User: The target is a Mut7-C RNase domain-containing protein from Pseudomonadota: MPSSTTSCRAGVRPLLRLRPEPLRRLRFVADAHLGGLARRLRMLGFDTRWHNDLGDAALAELAVREHRILLSRDRGLLMRQIVTHGCYLRQTGTETQLRELIERLQLCAEIAPFTRCLECNALLAGIDVAEAEREIPEGVRQCASAYWRCSGCQRIYWKGSHWEAMRRRIARMCPDWVTD

The starting 72-residue minibinder is: QKEEYQIIFVLPEDNEEAEKRYRELYEEMQKAKTPEEQKEVIRKLAELAKESGGRLFIFNFDSGKHYYFSAQ

Where does it sit?

Reply: Its first strand pairs with the target's backbone at L23, and its first helix lies along target L18 to R24. Its other strands and a loop reach target R75, Y88 and E103 to Q106. All structures and binding effects here are model predictions, not experimental findings.

User: Binder E4 and D62 pair with target R75, Y5 hydrogen-bonds to target L15, and V10 touches target L23 and L26. Is the E4D, Y5A, V10L, D62E variant a stronger binder?

Reply: No, it is predicted to be equivalent and is not kept. Both acids still reach R75, and leucine adds target R24 and R25, perhaps offsetting the hydrogen bond lost with Y5A.

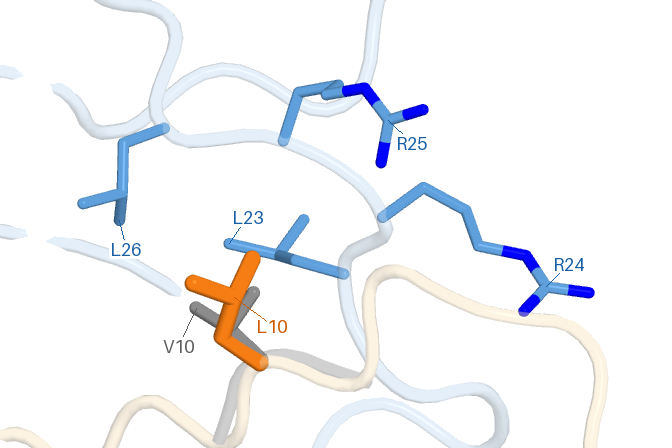
V10L beside target L23 to L26, with the old side chain gray, the new one orange and target residues blue. In every panel, a dashed line is a polar contact in that particular model; the text follows the consensus of the predictions, so the two can differ.

User: Binder I8 rests on target I69 and H85, E19 pairs with target R24, G64 grazes target R90, and H66 meets target E103 and R104. Would I8W, E19Y, G64W and H66K hurt the grip?

Reply: Yes, predicted binding weakens. The tryptophans gain contacts, but the pose shifts, lysine finds no steady partner and the R24 pairing goes. The added bulk may not fit.

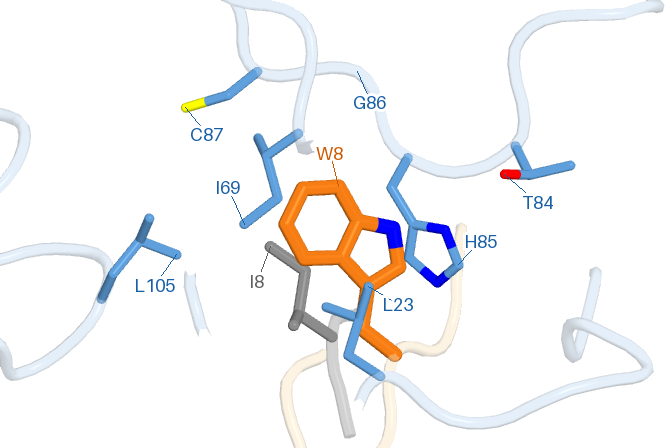
I8W with target I69, H85, G86 and L105.

User: Binder I7 touches target L16 and L18, while F57 covers target L26, L105 and Q106. How do I7L and F57D change affinity?

Reply: Predicted affinity falls sharply. Leucine keeps its partners, while aspartate pairs with target R104 and leaves L26. A charge probably suits this greasy patch poorly.

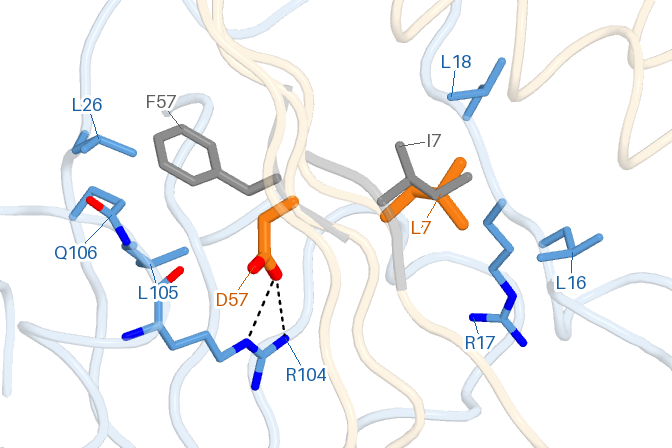
I7L and F57D with target L16, L18, L26 and R104 to Q106.

User: Binder Q38 touches target L16, and F59 meets target Y88, R90 and R104. Do Q38L and F59M, with V10I and E19F, strengthen binding?

Reply: No, predicted binding is equivalent, so the parent sequence stays. Leucine keeps L16, methionine moves toward target C87 and L105, and isoleucine adds target R25. Phenylalanine swaps the R24 salt bridge for target E21 and P22, suggesting that bridge is dispensable.

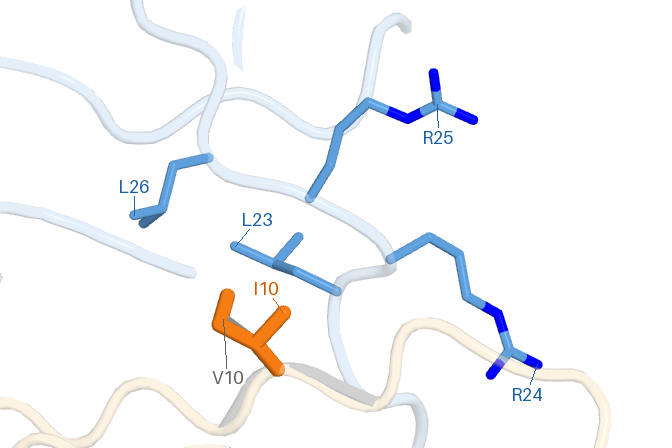
V10I with target L23 to L26.

User: Binder K2 brushes target L15, and Y22 spans target L18 to P22. Would K2M and Y22I, with I8Y and V10M, hurt?

Reply: Yes, badly, in the model. Tyrosine 8 hydrogen-bonds to the backbone of target G86 and C87, but methionine 10 leaves target L23 and isoleucine 22 keeps only P20 and P22. Crowding at position 8 is one possible cause.

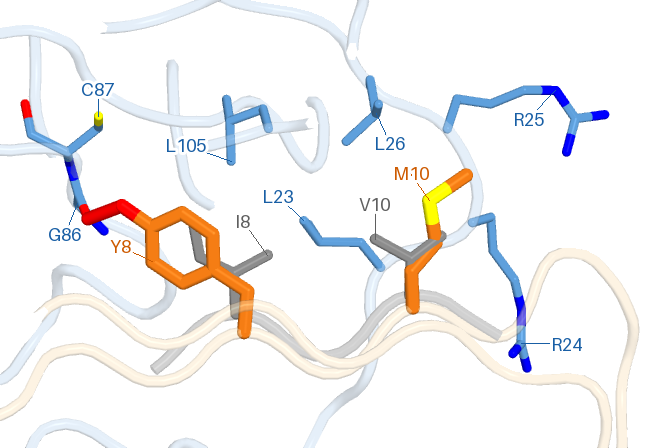
I8Y and V10M with target L23 to L26, G86, C87 and L105.

User: Binder F61, in the loop just after F59, touches target R75, L78, M79 and Y88. How do F59Y and F61M change affinity?

Reply: They probably raise it, and this variant becomes the parent sequence. Tyrosine keeps the old partners. Methionine gives up L78 and gains a backbone hydrogen bond to target R90, while binder Q6 bonds to target Y88's backbone. A flexible side chain may let the loop settle, though neither mutation is tested alone.

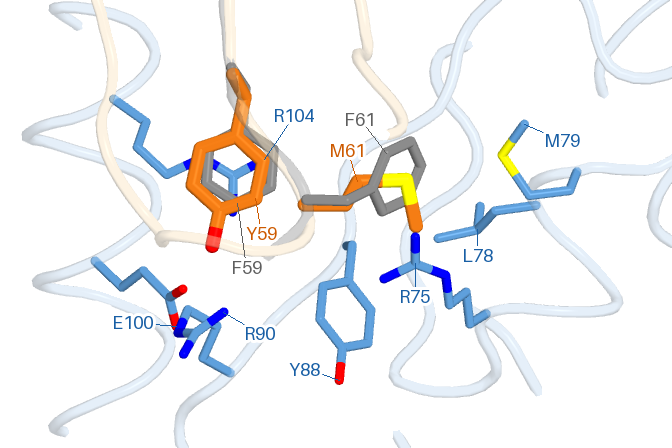
F59Y and F61M with target R75, M79, Y88, R90 and R104.

User: Binder Y5 touches target L15 and L16, F9 rests on target P22, and P35 skims L15. Is the Y5P, F9L, P35L, F57L variant stronger?

Reply: No, it is predicted to be far weaker, and the model cannot place it reliably. Proline may disrupt the first strand, or the lost rings may matter, but there are no dependable contacts to judge by.

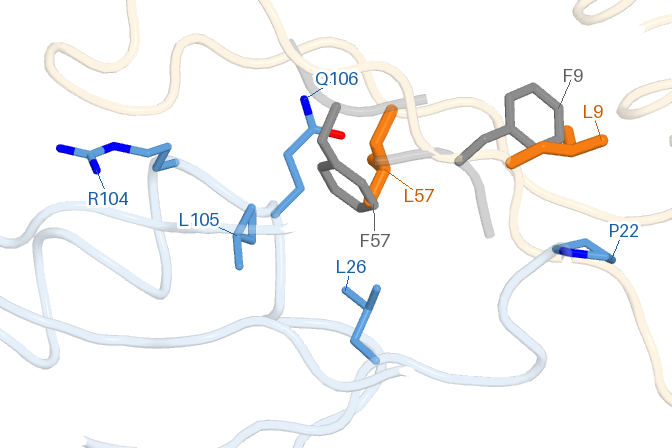
F9L and F57L with target P22, L26 and R104 to Q106.

User: Binder Q6 hydrogen-bonds to the backbone of target G86 and Y88. Would Q6M, with H66R, hurt?

Reply: Yes, predicted binding weakens greatly. Methionine cannot make those bonds, and arginine leaves target E103 for Q106 while staying beside the positive R104. Lost hydrogen bonds and charge repulsion could both contribute.

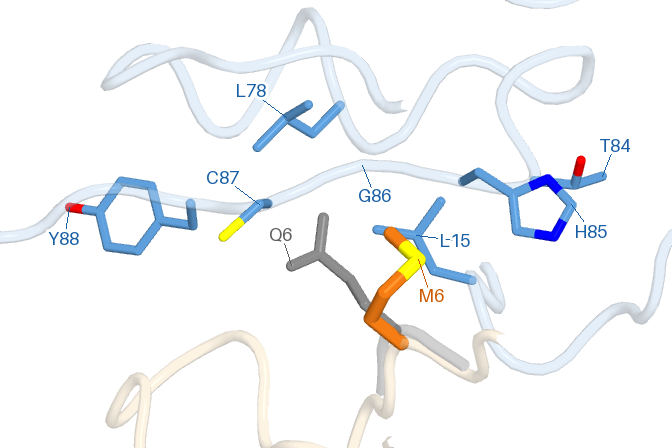
Q6M with target H85 to Y88.

User: Binder E19 still pairs with target R24, and Q30 hardly reaches target L18. How do E19S and Q30E change affinity?

Reply: They probably leave it unchanged and are not kept. Serine hydrogen-bonds to R24, perhaps an adequate substitute, and glutamate only grazes target R13.

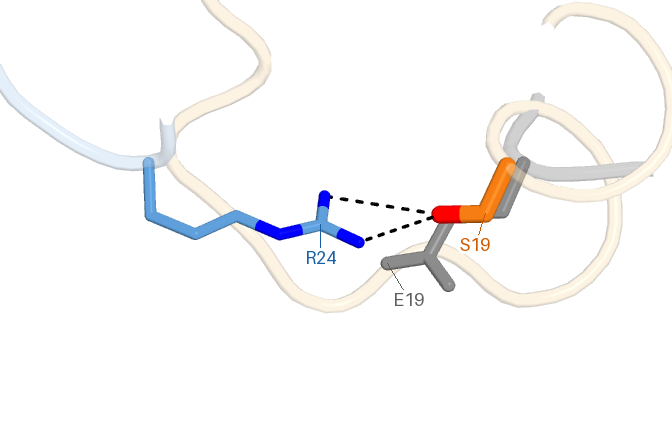
E19S with target R24.

User: Binder F9 sits on target P22, and Y22 touches target L18, E21 and P22. Is the F9W, Y22E variant stronger?

Reply: No, it is modelled as equivalent, so the parent sequence stands. Tryptophan keeps P22 and the backbone pairing with target L23. Glutamate forms a salt bridge with target R19, which may repay its lost packing.

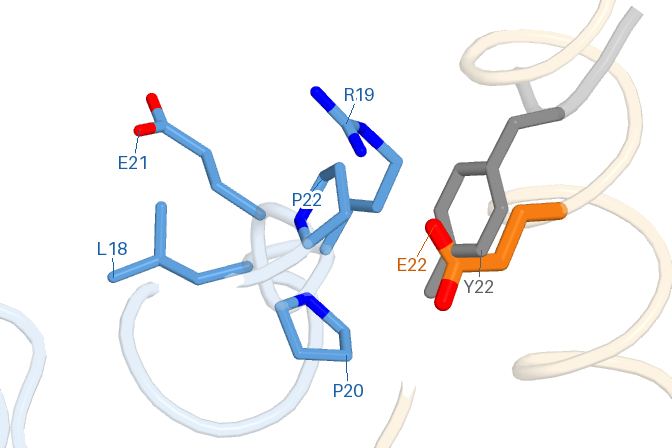
Y22E with target L18 to P22.

User: Binder K2 lies near the like-charged target R13. E4 pairs with R13 and touches target R75 and M79, while A46 has no steady partner. Would K2R, E4H, Q30D and A46G hurt?

Reply: No, predicted binding improves, making this the new parent sequence. Arginine has no lasting contact with R13, histidine keeps M79, glycine stays unengaged, and aspartate pairs with target R17. Less repulsion and the new salt bridge may explain the shared gain.

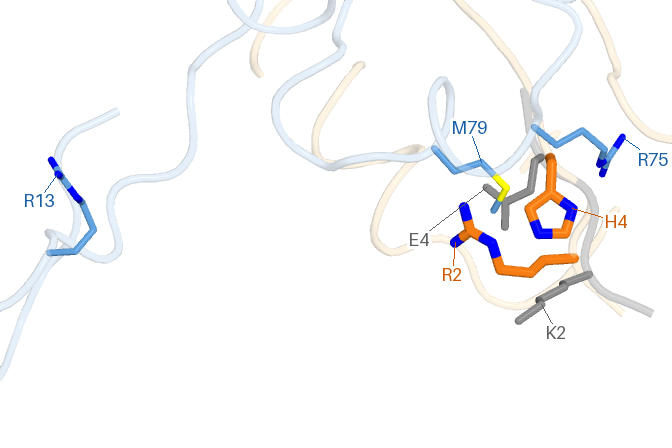
K2R and E4H with target R13, R75 and M79.

User: Binder L11 touches target P22 and bonds to the L23 and R24 backbone, while D14 pairs with R24. How do L11E and D14E, with I8Y and E19Y, change affinity?

Reply: They lower it steeply in the prediction. Both glutamates pair with R24 and tyrosine 8 again bonds to target G86 and C87, but binder positions 11 and 22 lose P22. Extra polar bonds apparently cannot make up for disturbed packing.

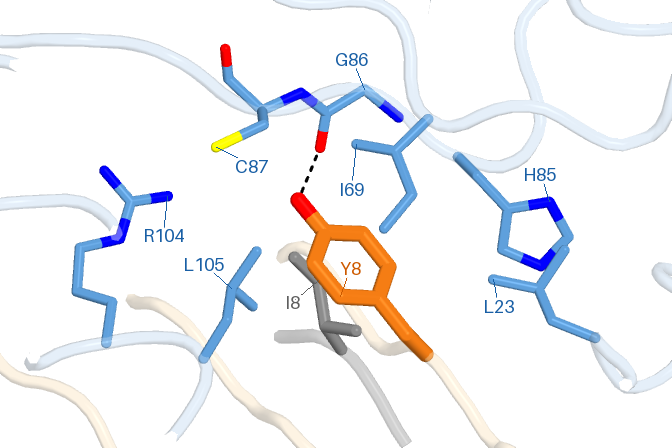
I8Y with target I69, H85 to C87 and L105.

User: Binder E13 grazes target R24, and R23 lies against target R19 and P20. Do E13W and R23W, with I8P and F9V, give a stronger binder?

Reply: No, a far weaker one is predicted. Tryptophan 13 adds little, and tryptophan 23 touches target R19 and P22. Proline scarcely reaches target I69 and H85, and valine loses P22, so the first strand has probably lost its purchase.

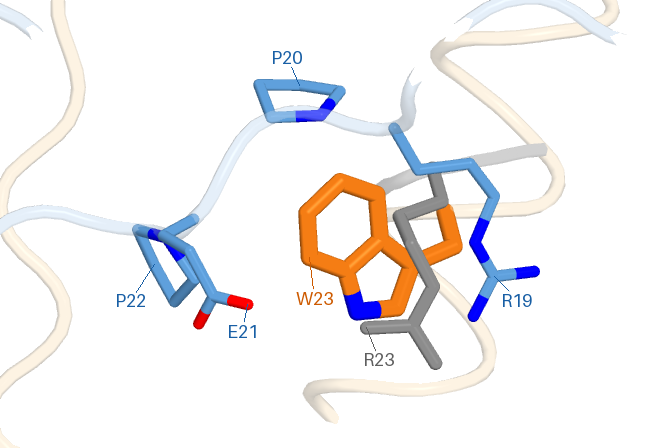
R23W with target R19 to P22.

User: Binder Y26 touches target P20 and T84, and M61 bonds through its backbone to target R75 and R90. Would Y26N and M61W, with L11Y and E19W, hurt?

Reply: Yes, the modelled loss is large. Asparagine loses T84, and tyrosine 11 loses target P22, although tryptophan 19 covers it. Tryptophan 61 leaves R75, and binder Q6 loses target Y88. Bulk in that loop may undo the earlier fit.

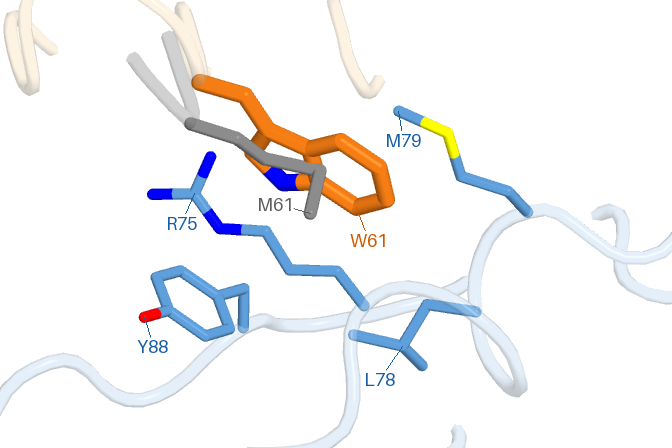
M61W with target R75, L78, M79 and Y88.

User: Binder P12, like E13, only brushes target R24. How do V10F, P12F, E13L and D14E change affinity?

Reply: They probably leave it unchanged and are not adopted. Phenylalanine 10 keeps target L23 and L26, and leucine adds little. Phenylalanine 12 rests on R24, perhaps offsetting the salt bridge lost at position 14.

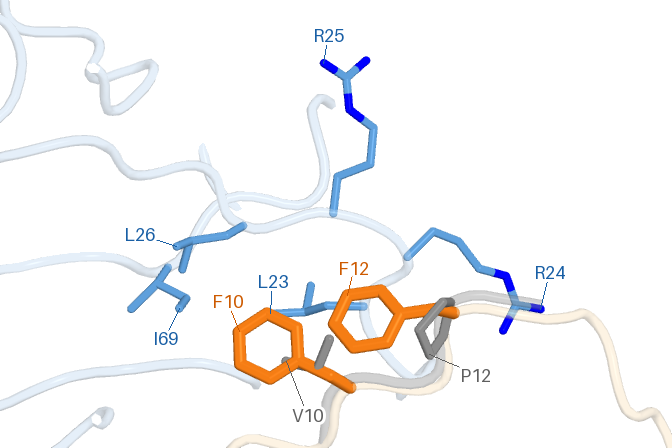
V10F and P12F with target L23 to L26.

User: Binder E27 has no steady partner, and D30 pairs with target R17. Is the E27F, D30F variant stronger?

Reply: No, it is predicted to be far weaker, with no trustworthy binding pose. Losing the R17 pairing seems insufficient explanation, since glutamine served without it. Two greasy rings on this helix may be the problem.

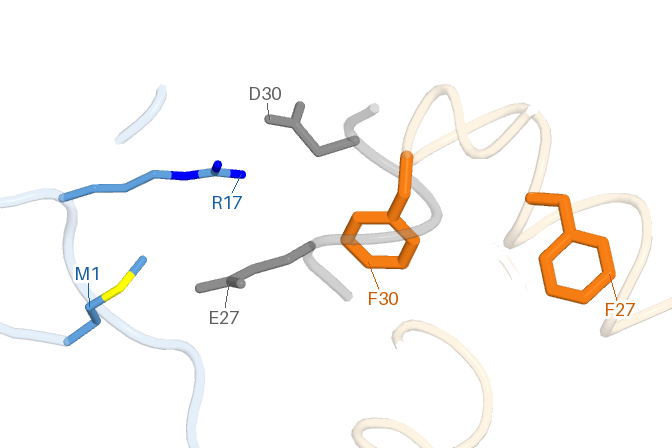
E27F and D30F, laid onto the parent sequence's pose, with target M1 and R17.

User: Which design is best overall, and what does this target want?

Reply: The best carries K2R, E4H, Q30D, A46G, F59Y and F61M. Its interface is confidently modelled, and it is predicted to bind far better than the start: QREHYQIIFVLPEDNEEAEKRYRELYEEMDKAKTPEEQKEVIRKLGELAKESGGRLFIYNMDSGKHYYFSAQ

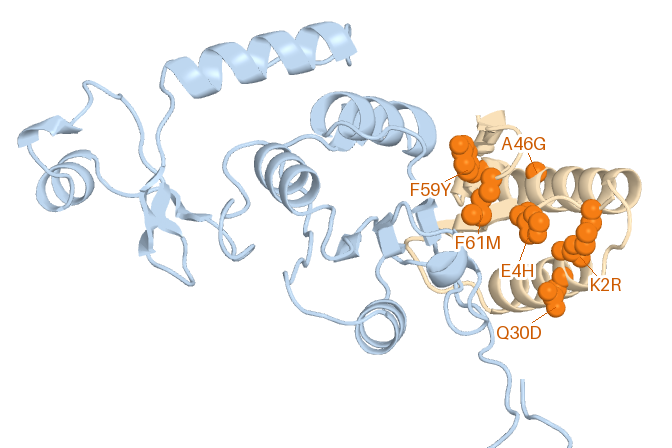
The final complex, with the target pale blue, the binder pale orange and the changed side chains as orange spheres.

The predictions favor an intact first strand on the binder: Q6 bonding to target Y88, I8 against target I69 and H85, an aromatic at 9 and leucine at 11 over target P22, and a hydrophobic residue at 10. They also favor binder F57 on target L105, Y59 and M61 around target Y88 and R90, H66 by target E103, and D30 facing target R17. Binder salt bridges to target R24 appear negotiable.

Since mutations always come in groups, the cautions are inferences. The predictions argue against proline in the first strand, large rings at binder positions 8, 27 and 30, tryptophan at 61, loss of the ring at 9 or 57, and lysine or arginine at 66.